# Side-chain swaps in a minibinder against a minor capsid protein

A surface made largely of acidic, polar loops poses a difficult chemical problem. Its charged groups are already well served by water, so a binder must replace any hydration it strips away while also reaching the nonpolar side chains scattered among them. A site on a minor capsid protein from the Terrabacteria group posed this problem for a 63-residue minibinder with two helices.

Target sequence: MKLMKRNLKPVHYCLYKGREPLLDDDGNETGEYQVGYESPVELQCSVSPATGYAQVNMFGNLESYDKVLITDDTNCPIDENTLLFVDKEPEFGNDGNPLCDYRVRRVAKSLNSISYAISKVTVS

Starting binder: SPKEKARERQRVKLTYKAAMWYLEAHGNSTDPDKKRRYGRKYRRYTREHRKAVRAYQAILAAQ

Folding the sequences together gives this model.
């Protein structure tokens, strides 16, 4: 367990807040829902390409991943619903929703670290 | 429509949150290039917020 410090870079994450109904001015449900996310939070972590059999053993082999994030903060709240900004600073759409560049696909917790298998978001 | 009104009200909220995030990030940044970028983003999302407010007010006026 050594020396991830020289490979640490800042990423940002938006935690999933929930699926909430859109309400009209009277407080009545419109039948439409919106997924909410918390504001971006910075995390210093290791970022690596997803390669080798270690990732397959750790995360399984159901799909291809683009990168692996590793943090030694075992209380990190990032999960599979979290949006990520890895290769860019936080950015929002014209409607104010986060325009993430990666999503979390798998989480692997160990005694001293958490690893996240992440995939680049295709255009949406 | 009620759905259009609700979506536009949410856009007002979210664009405001985005602008405030960049304002705070600007204030916390010591790197001059970073401060400049965040300042530009703050101004952009302030404009988007104002657009959302005007669109929402137009919907209200049409009812």
């Amino acid at each position: 367990m050594k020396l991830m410090k020289r490979n640490l870079k800042p990423v940002h994450y938006c935690l999933y807040k929930g699926r909430e109904p859109l309400l009209d001015d009277d407080g009545n449900e419109t039948g439409e829902y919106q997924v909410g996310y918390e504001s971006p939070v910075e995390l210093q972590c290791s970022v690596s390409p997803a390669t080798g059999y270690a990732q397959v053993n750790m995360f399984g082999n159901l799909e291809s991943y683009d990168k692996v994030l590793i943090t030694d903060d075992t209380n990190c709240p990032i999960d599979e619903n979290t949006l990520l900004f890895v290769d860019k600073e936080p950015e929002f759409g014209n409607d104010g929703n986060p325009l993430c560049d990666y999503r979390v696909r798998r989480v692997a917790k160990s005694l001293n670290s958490i690893s996240y298998a992440i995939s680049k978001v295709t255009v949406s | 429509s009620p759905k259009e009104k609700a979506r536009e009200r949410q856009r007002v909220k979210l664009t405001y949150k985005a602008a405030m995030w960049y304002l705070e990030a600007h204030g916390n940044s010591t790197d001059p290039d970073k401060k400049r970028r965040y300042g530009r983003k703050y101004r952009r999302y302030t404009r988007e917020h104002r657009k959302a407010v005007r669109a929402y007010q137009a919907i209200l006026a049409a009812q």

All structures and outcomes here were computed, so statements about binding describe the predicted quality of an interface and rest on no experiment. Each mutant was made from, and compared with, the best design so far, called the reference. Swapped residues always belonged to the binder.

## Ala6 to Gly and Ala18 to Leu

In the binder's first helix, Ala6 rested against target Leu22, and Ala18 against target Phe92. Swapping them for glycine and leucine, respectively, was expected to hurt binding.

The mutant could not be placed reliably on the target. Glycine removes a packing methyl group and tends to loosen helices, while leucine needs more room than alanine, so either swap could have contributed.

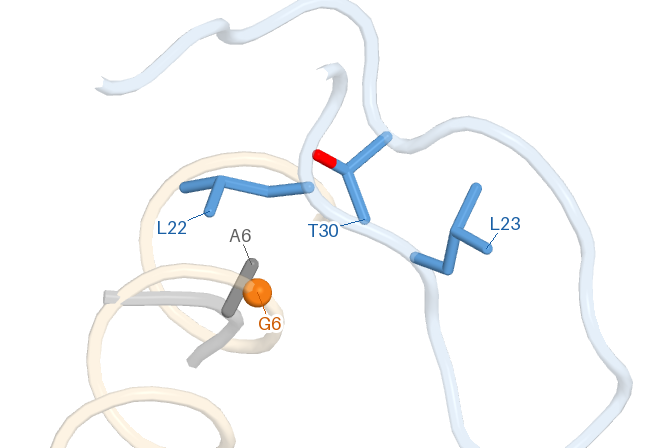
Ala6 to Gly, with the old side chain in gray, the new residue in orange, and target Leu22, Leu23 and Thr30 in blue. Throughout, dashed lines are the polar contacts of just the one model drawn; a bond that most other predictions lack is treated as absent in the text.

## Gln10 to Ser and Arg37 to Lys

Binder Gln10 lay against target Leu22 and Gln34 and hydrogen-bonded to the latter. Arg37, in the second helix, formed a salt bridge with target Glu89. The mutant with Ser10 and Lys37 was expected to be a weaker binder.

Lysine kept the salt bridge and serine kept the hydrogen bond, but the packing at position 10 disappeared. This suggested that serine was too short to cover the surface, although its effect was not isolated.

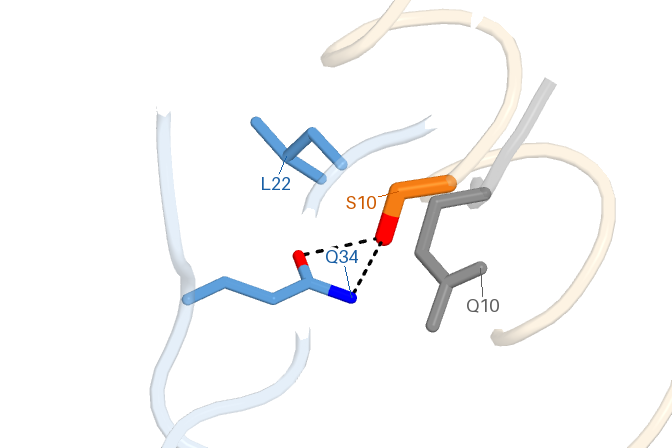
Gln10 to Ser beside target Leu22 and Gln34.

## Arg7 to Gly and Arg9 to Pro

Binder Arg7 packed and paired with target Glu32. Arg9 formed a salt bridge with target Asp25 and hydrogen-bonded to the backbone of target Leu23 and Asp24. Introducing glycine and proline was predicted to diminish binding.

Neither new residue held a lasting contact, and a new salt bridge from binder Lys13 to target Glu20 did not compensate. The likely costs were lost charge pairing and a less stable helix, since proline lacks the amide hydrogen that a helical backbone uses.

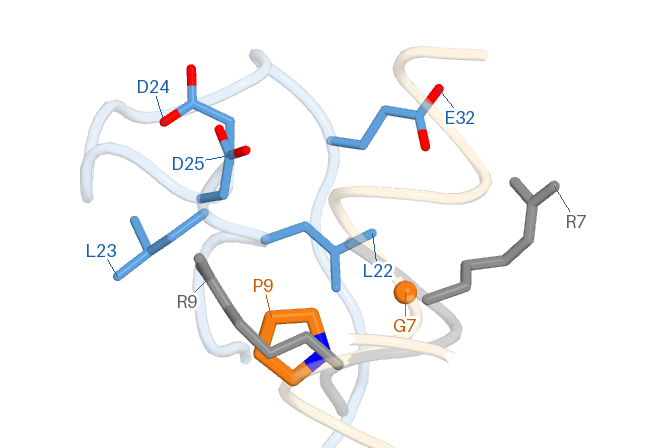
Arg7 to Gly and Arg9 to Pro near target Leu23, Asp24, Asp25 and Glu32.

## Lys17 to Val and Ala18 to Asp

Binder Lys17 sat near the like charge of the target's own Lys17, while binder Ala18 touched target Phe92. Valine and aspartate in their places were expected to hurt binding severely.

No dependable pose emerged. Valine should have relieved any repulsion, but aspartate would have pressed a carboxylate against an aromatic ring, a poor substitute for water. That was a plausible cause, though valine could not be cleared.

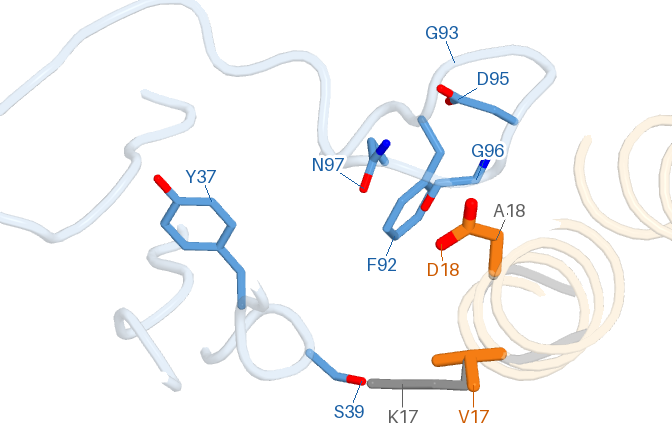
Lys17 to Val and Ala18 to Asp overlaid on the reference pose, near target Tyr37, Ser39 and Phe92.

## Ala18 to Leu and Tyr22 to Phe

Binder Ala18 and Tyr22 both contacted target Phe92, and the tyrosine also hydrogen-bonded to the backbone of target Pro90. With leucine and phenylalanine here, weaker binding was predicted.

Both new side chains still met Phe92, and Phe22 touched Pro90 without the hydrogen bond. Farther away, binder Arg11 and Thr15 lost their packing against target Asp95. The bulkier leucine may have shifted the helix, as both mutants carrying it fared worse, but each had another swap.

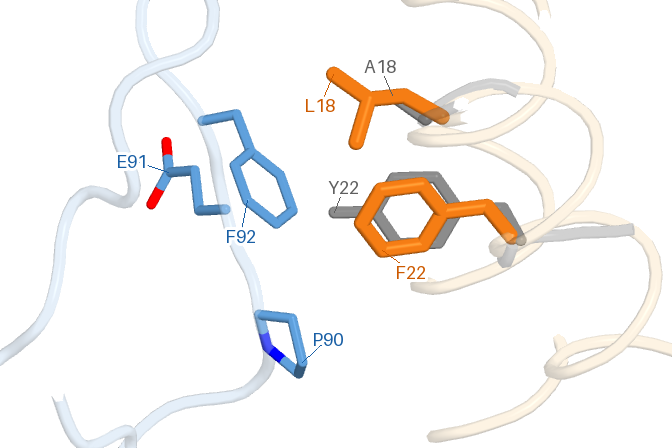
Ala18 to Leu and Tyr22 to Phe beside target Pro90, Glu91 and Phe92.

## Tyr38 to Gln and Glu48 to Arg

On the second helix, Tyr38 leaned on target Glu89 and Glu48 on target Asn94. The mutant bearing Gln38 and Arg48 was expected to be a much weaker binder.

Its position on the target was too uncertain for contacts to be read. Losing the aromatic ring or reversing the charge at position 48 might have been responsible. Adding positive charge was evidently no guarantee of success against an acidic surface.

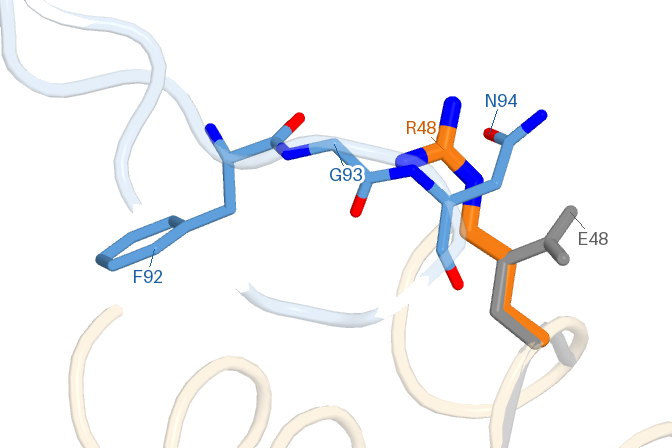
Glu48 to Arg overlaid on the reference pose, near target Phe92, Gly93 and Asn94.

## Lys5 to Tyr and Ala6 to Ile

Binder Lys5 formed a salt bridge with target Asp25, and Ala6 touched target Leu22. Swaps to tyrosine and isoleucine left predicted binding about the same, and the reference was retained.

Tyr5 only grazed Asp25, while Ile6 maintained the packing on Leu22. The salt bridge may have been worth little, as is common near solvent, or the larger side chain at position 6 may have offset its loss.

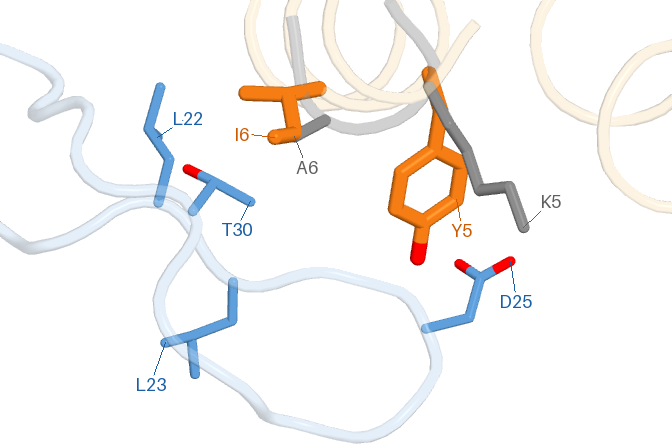
Lys5 to Tyr and Ala6 to Ile near target Leu22, Leu23, Asp25 and Thr30.

## Lys5 to Ala and Leu14 to Gln

This mutant replaced Lys5, the partner of target Asp25, with alanine, and Leu14, which covered target Gly96, with glutamine. The pair was predicted to diminish binding.

Ala5 made no persistent contact. Gln14 stayed on Gly96 and added a hydrogen bond to target Asn97. Such a bond need not be a net gain, because an amide gives up water to form it, but the contacts did not reveal which swap was costly.

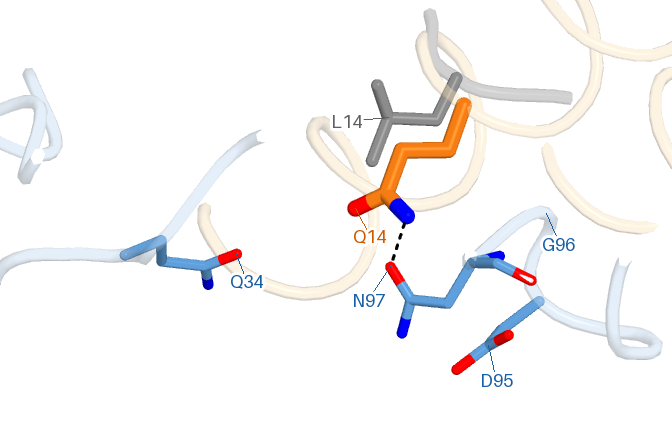
Leu14 to Gln near target Gln34, Asp95, Gly96 and Asn97.

## Lys3 to Arg and Arg7 to Asn

Near the binder's amino terminus, Lys3 touched target Thr30 and Arg7 paired with target Glu32. Arginine at position 3 and asparagine at position 7 were expected to make little difference to binding, and were not kept.

Asn7 merely brushed target Gln34, but Arg3 took over the salt bridge to Glu32. Positions one helical turn apart face roughly the same way, which probably let one stand in for the other.

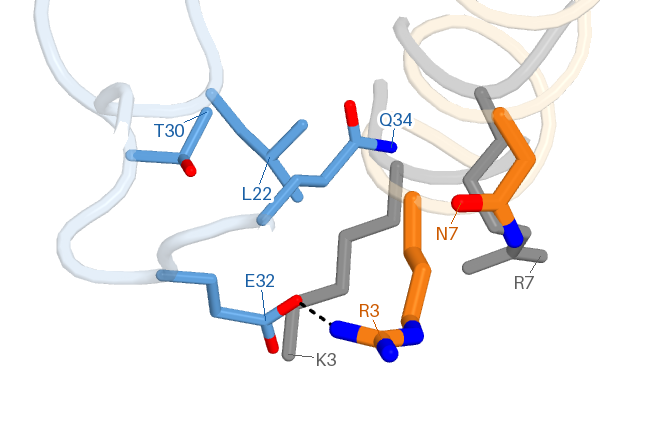
Lys3 to Arg and Arg7 to Asn near target Thr30, Glu32 and Gln34.

## Lys3 to Arg and Trp21 to Tyr

Binder Lys3 contacted target Thr30. Trp21 spread across target His12, Pro40 and Pro90 and hydrogen-bonded to the Pro40 backbone. Swapping them for arginine and tyrosine was predicted to diminish binding sharply.

The complex had no trustworthy arrangement. Since Arg3 had been tolerated in the preceding mutant, suspicion fell on position 21. Tyrosine is aromatic, but reproduces neither the breadth of an indole nor the placement of its hydrogen-bond donor.

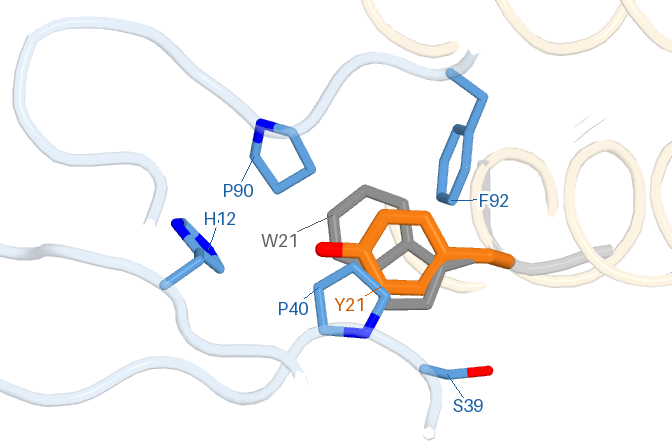
Trp21 to Tyr overlaid on the reference pose, among target His12, Pro40 and Pro90.

## Tyr22 to Arg and Tyr38 to Phe

Binder Tyr22 engaged target Pro90 and Phe92, while Tyr38 lay against target Glu89. Arginine and phenylalanine at these positions were expected to hurt binding.

Again the binder's placement was uncertain. Arginine may have brought an unwelcome charge to the nonpolar patch around Phe92, although a role for the lost Tyr38 hydroxyl could not be excluded.

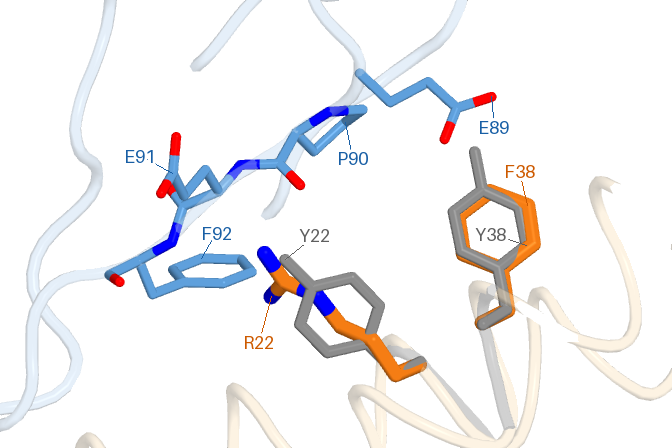
Tyr22 to Arg and Tyr38 to Phe overlaid on the reference pose, beside target Glu89, Pro90 and Phe92.

## Gln10 to Tyr and Val12 to Gln

Binder Gln10 contacted target Leu22 and Gln34, whereas Val12 had no regular partner on the target. The mutant with Tyr10 and Gln12 was expected to be a much stronger binder, and it became the reference.

Tyr10 preserved the packing on Leu22 and Gln34 and hydrogen-bonded to target Glu20 instead of Gln34. A broad ring tipped with a hydroxyl seemed well suited to a packing surface bordered by a carboxylate. Gln12 stayed out of contact, making tyrosine the likelier contributor, although glutamine also favors a helix more than valine does.

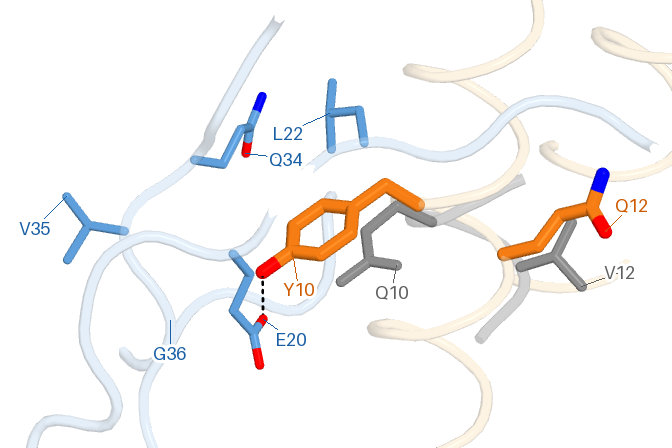
Gln10 to Tyr and Val12 to Gln, with target Glu20, Leu22 and Gln34.

## Tyr38 to Lys and Tyr45 to Phe

Binder Tyr38 touched target Glu89, and Tyr45 both packed against target Phe92 and hydrogen-bonded to its backbone. Swaps to lysine and phenylalanine were expected to hurt binding greatly.

Neither replacement stayed in contact, even though lysine might have paired with Glu89. Binder Lys5, Ala6 and Thr15 also lost contacts on the other helix. One or both tyrosines therefore appeared to help orient the whole binder.

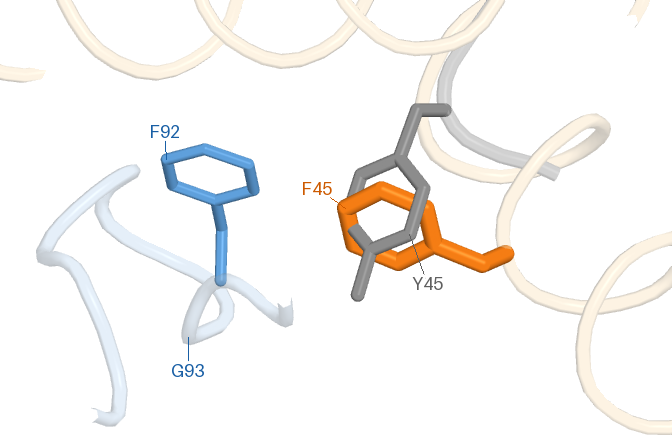
Tyr45 to Phe near target Phe92 and Gly93, with the reference binder overlaid on the mutant's pose.

## Lys17 to Gln and Tyr56 to Ile

Binder Lys17 remained close to target Lys17, and Tyr56, on the second helix, hydrogen-bonded to target Asp25. With glutamine and isoleucine in their places, the mutant was expected to be a weaker binder.

Gln17 removed the like-charge pairing and bonded to the backbone of target Tyr37, but Ile56 lost touch with the target. Binder Tyr10 also exchanged its bond to target Glu20 for one to the target Val35 backbone, and binder Trp21 left target His12. These losses may have outweighed the new polar contacts.

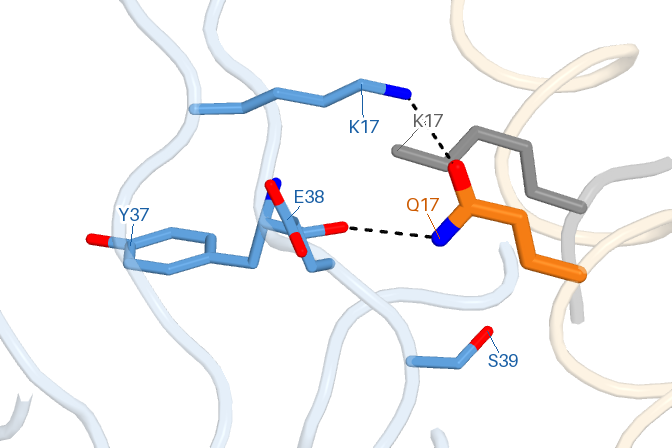
Binder Lys17 to Gln near target Lys17, Tyr37, Glu38 and Ser39.

## Thr15 to Ile and Val53 to Ile

Binder Thr15 rested on target Asp95, while Val53 in the second helix made no sustained target contact. Isoleucine at both positions was predicted to boost binding, and both swaps joined the reference.

Ile15 only skimmed target Asn94 and Gly96, and Ile53 remained off the interface. However, binder Arg11 and Lys17 gained hydrogen bonds to the backbone of target Asn94 and Tyr37, respectively, while binder Arg44 lost its bond to Asn94. The benefit may have been indirect, through helix stability or positioning.

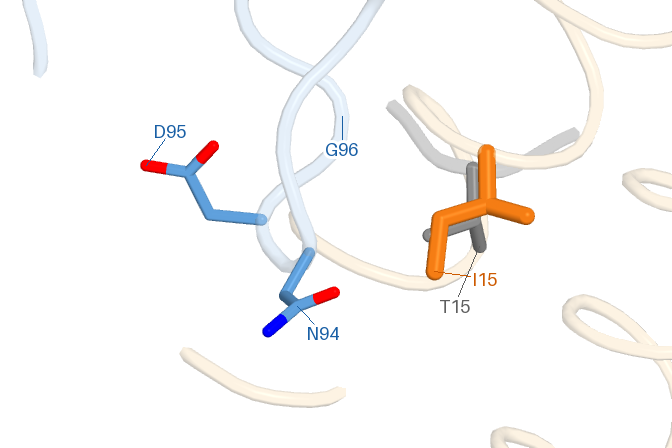
Thr15 to Ile beside target Asn94, Asp95 and Gly96.

## Arg11 to Lys and Tyr22 to Arg

Binder Arg11 now bonded to the target Asn94 backbone and lay along target Asp95, while Tyr22 still met target Pro90 and Phe92. Lysine and arginine here were predicted to diminish binding markedly.

No reliable complex was obtained, as with the earlier Arg22 mutant. The repetition strengthened the inference that arginine did not suit this patch. Losing the guanidinium group at position 11 may have added to the damage.

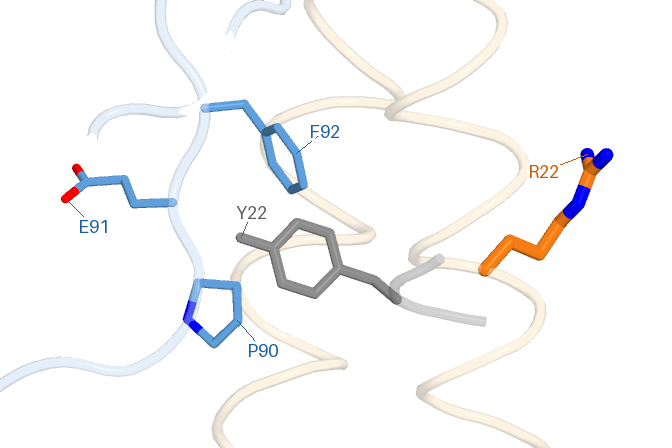
Tyr22 to Arg overlaid on the reference pose, beside target Pro90, Glu91 and Phe92.

## Leu14 to Val and Lys17 to Arg

Binder Leu14 covered target Gly96, and binder Lys17 bonded to the target Tyr37 backbone near target Lys17. The conservative swaps to valine and arginine were expected to hurt binding.

The same contacts persisted, including the like-charge pairing, so they did not explain the result. Valine's shorter reach and lower helix propensity offered one possible reason.

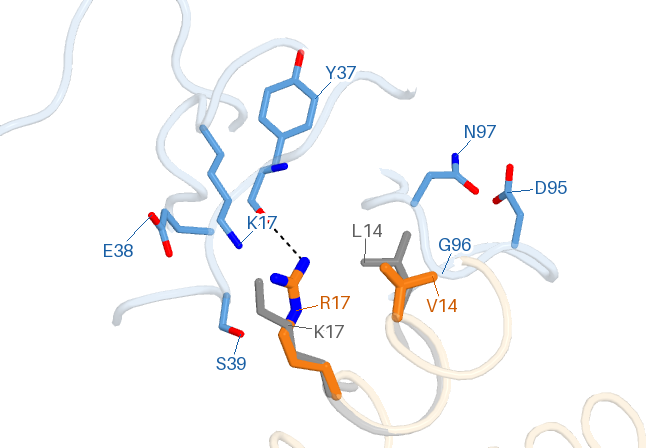
Leu14 to Val and Lys17 to Arg in the binder, near target Lys17, Tyr37 and Gly96.

## Lys5 to Thr and Leu14 to Asn

In this reference, Lys5 scarcely reached target Asp25, and Leu14 still sat on target Gly96. The mutant with threonine and asparagine was expected to bind about equally well, and was not carried forward.

Thr5 had no stable contact. Asn14 kept the packing and hydrogen-bonded to target Asn97 and to the backbone of target Asp95 and Gly96. These bonds may have just repaid the cost of dehydrating an amide, which the longer Gln14, lacking the backbone bonds, perhaps had not done.

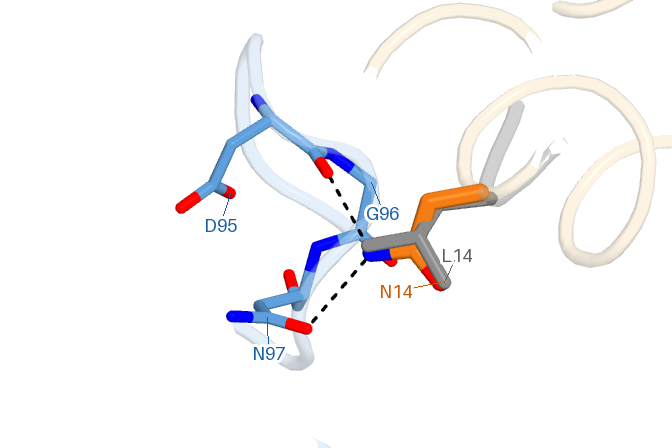
Leu14 to Asn beside target Asp95, Gly96 and Asn97.

## Glu4 to Tyr and Tyr22 to Met

Binder Glu4 had no consistent target contact, whereas Tyr22 packed against target Phe92 and bonded to the target Pro90 backbone. Swapping them for tyrosine and methionine was expected to help binding, and the mutant became the reference.

Tyr4 remained out of contact. Met22 kept the packing on Phe92, and binder Lys41 now bonded to the Pro90 backbone, while binder Lys17 lost its bond to target Tyr37. Flexible, nonpolar methionine may have fitted the ring well. Alternatively, removing Glu4 may have eased repulsion from the acidic target.

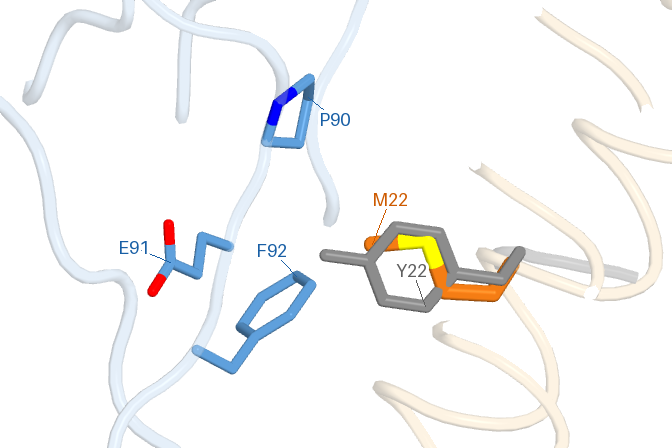
Tyr22 to Met beside target Pro90, Glu91 and Phe92.

## The resulting design and the target's preferences

The best design combined Glu4 to Tyr, Gln10 to Tyr, Val12 to Gln, Thr15 to Ile, Tyr22 to Met and Val53 to Ile. Its interface was modelled with confidence, and it was expected to be a much stronger binder than the starting design.

Final binder: SPKYKARERYRQKLIYKAAMWMLEAHGNSTDPDKKRRYGRKYRRYTREHRKAIRAYQAILAAQ

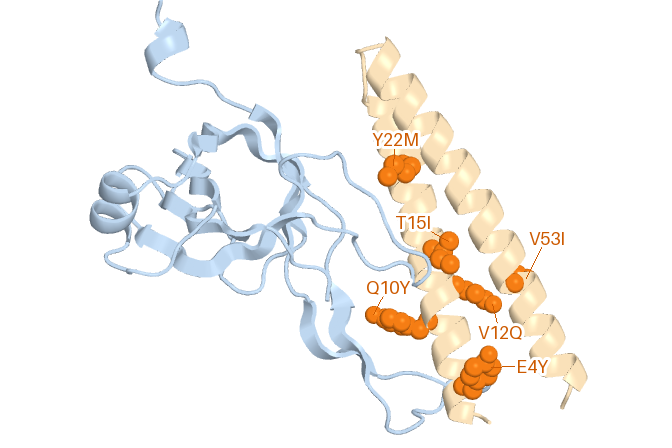
The whole final complex, with the target in pale blue, the binder in pale orange and the side chains that differ from the start as orange spheres.

Because swaps came in pairs, preferences at single positions remained inferences. The predictions favored a nonpolar cluster around target Phe92, made of a small Ala18, an uncharged packing residue such as Met22, and Tyr45 with its hydroxyl intact. Nearby, they favored binder Trp21 across target His12, Pro40 and Pro90, and binder Tyr38 against target Glu89. The largest gain accompanied binder Tyr10, which covered target Leu22 and Gln34 while reaching target Glu20.

Around these positions, the favored design met target Glu32, Asp25 and Glu89 with binder Arg7, Arg9 and Arg37, respectively. It also kept binder Tyr56 bonded to target Asp25, and binder Arg11 and Leu14 against the target loop from Asn94 to Gly96. Binder positions 3, 5 and 7 allowed some variation, as did position 14 when it held asparagine.

The predictions disfavored mutants that put glycine or proline in the first helix, bulk or negative charge at position 18, or arginine at position 22, and those that gave up Trp21 or the contacting tyrosines of the second helix. Overall, they favored hydrogen bonds and salt bridges that came with well-fitted packing.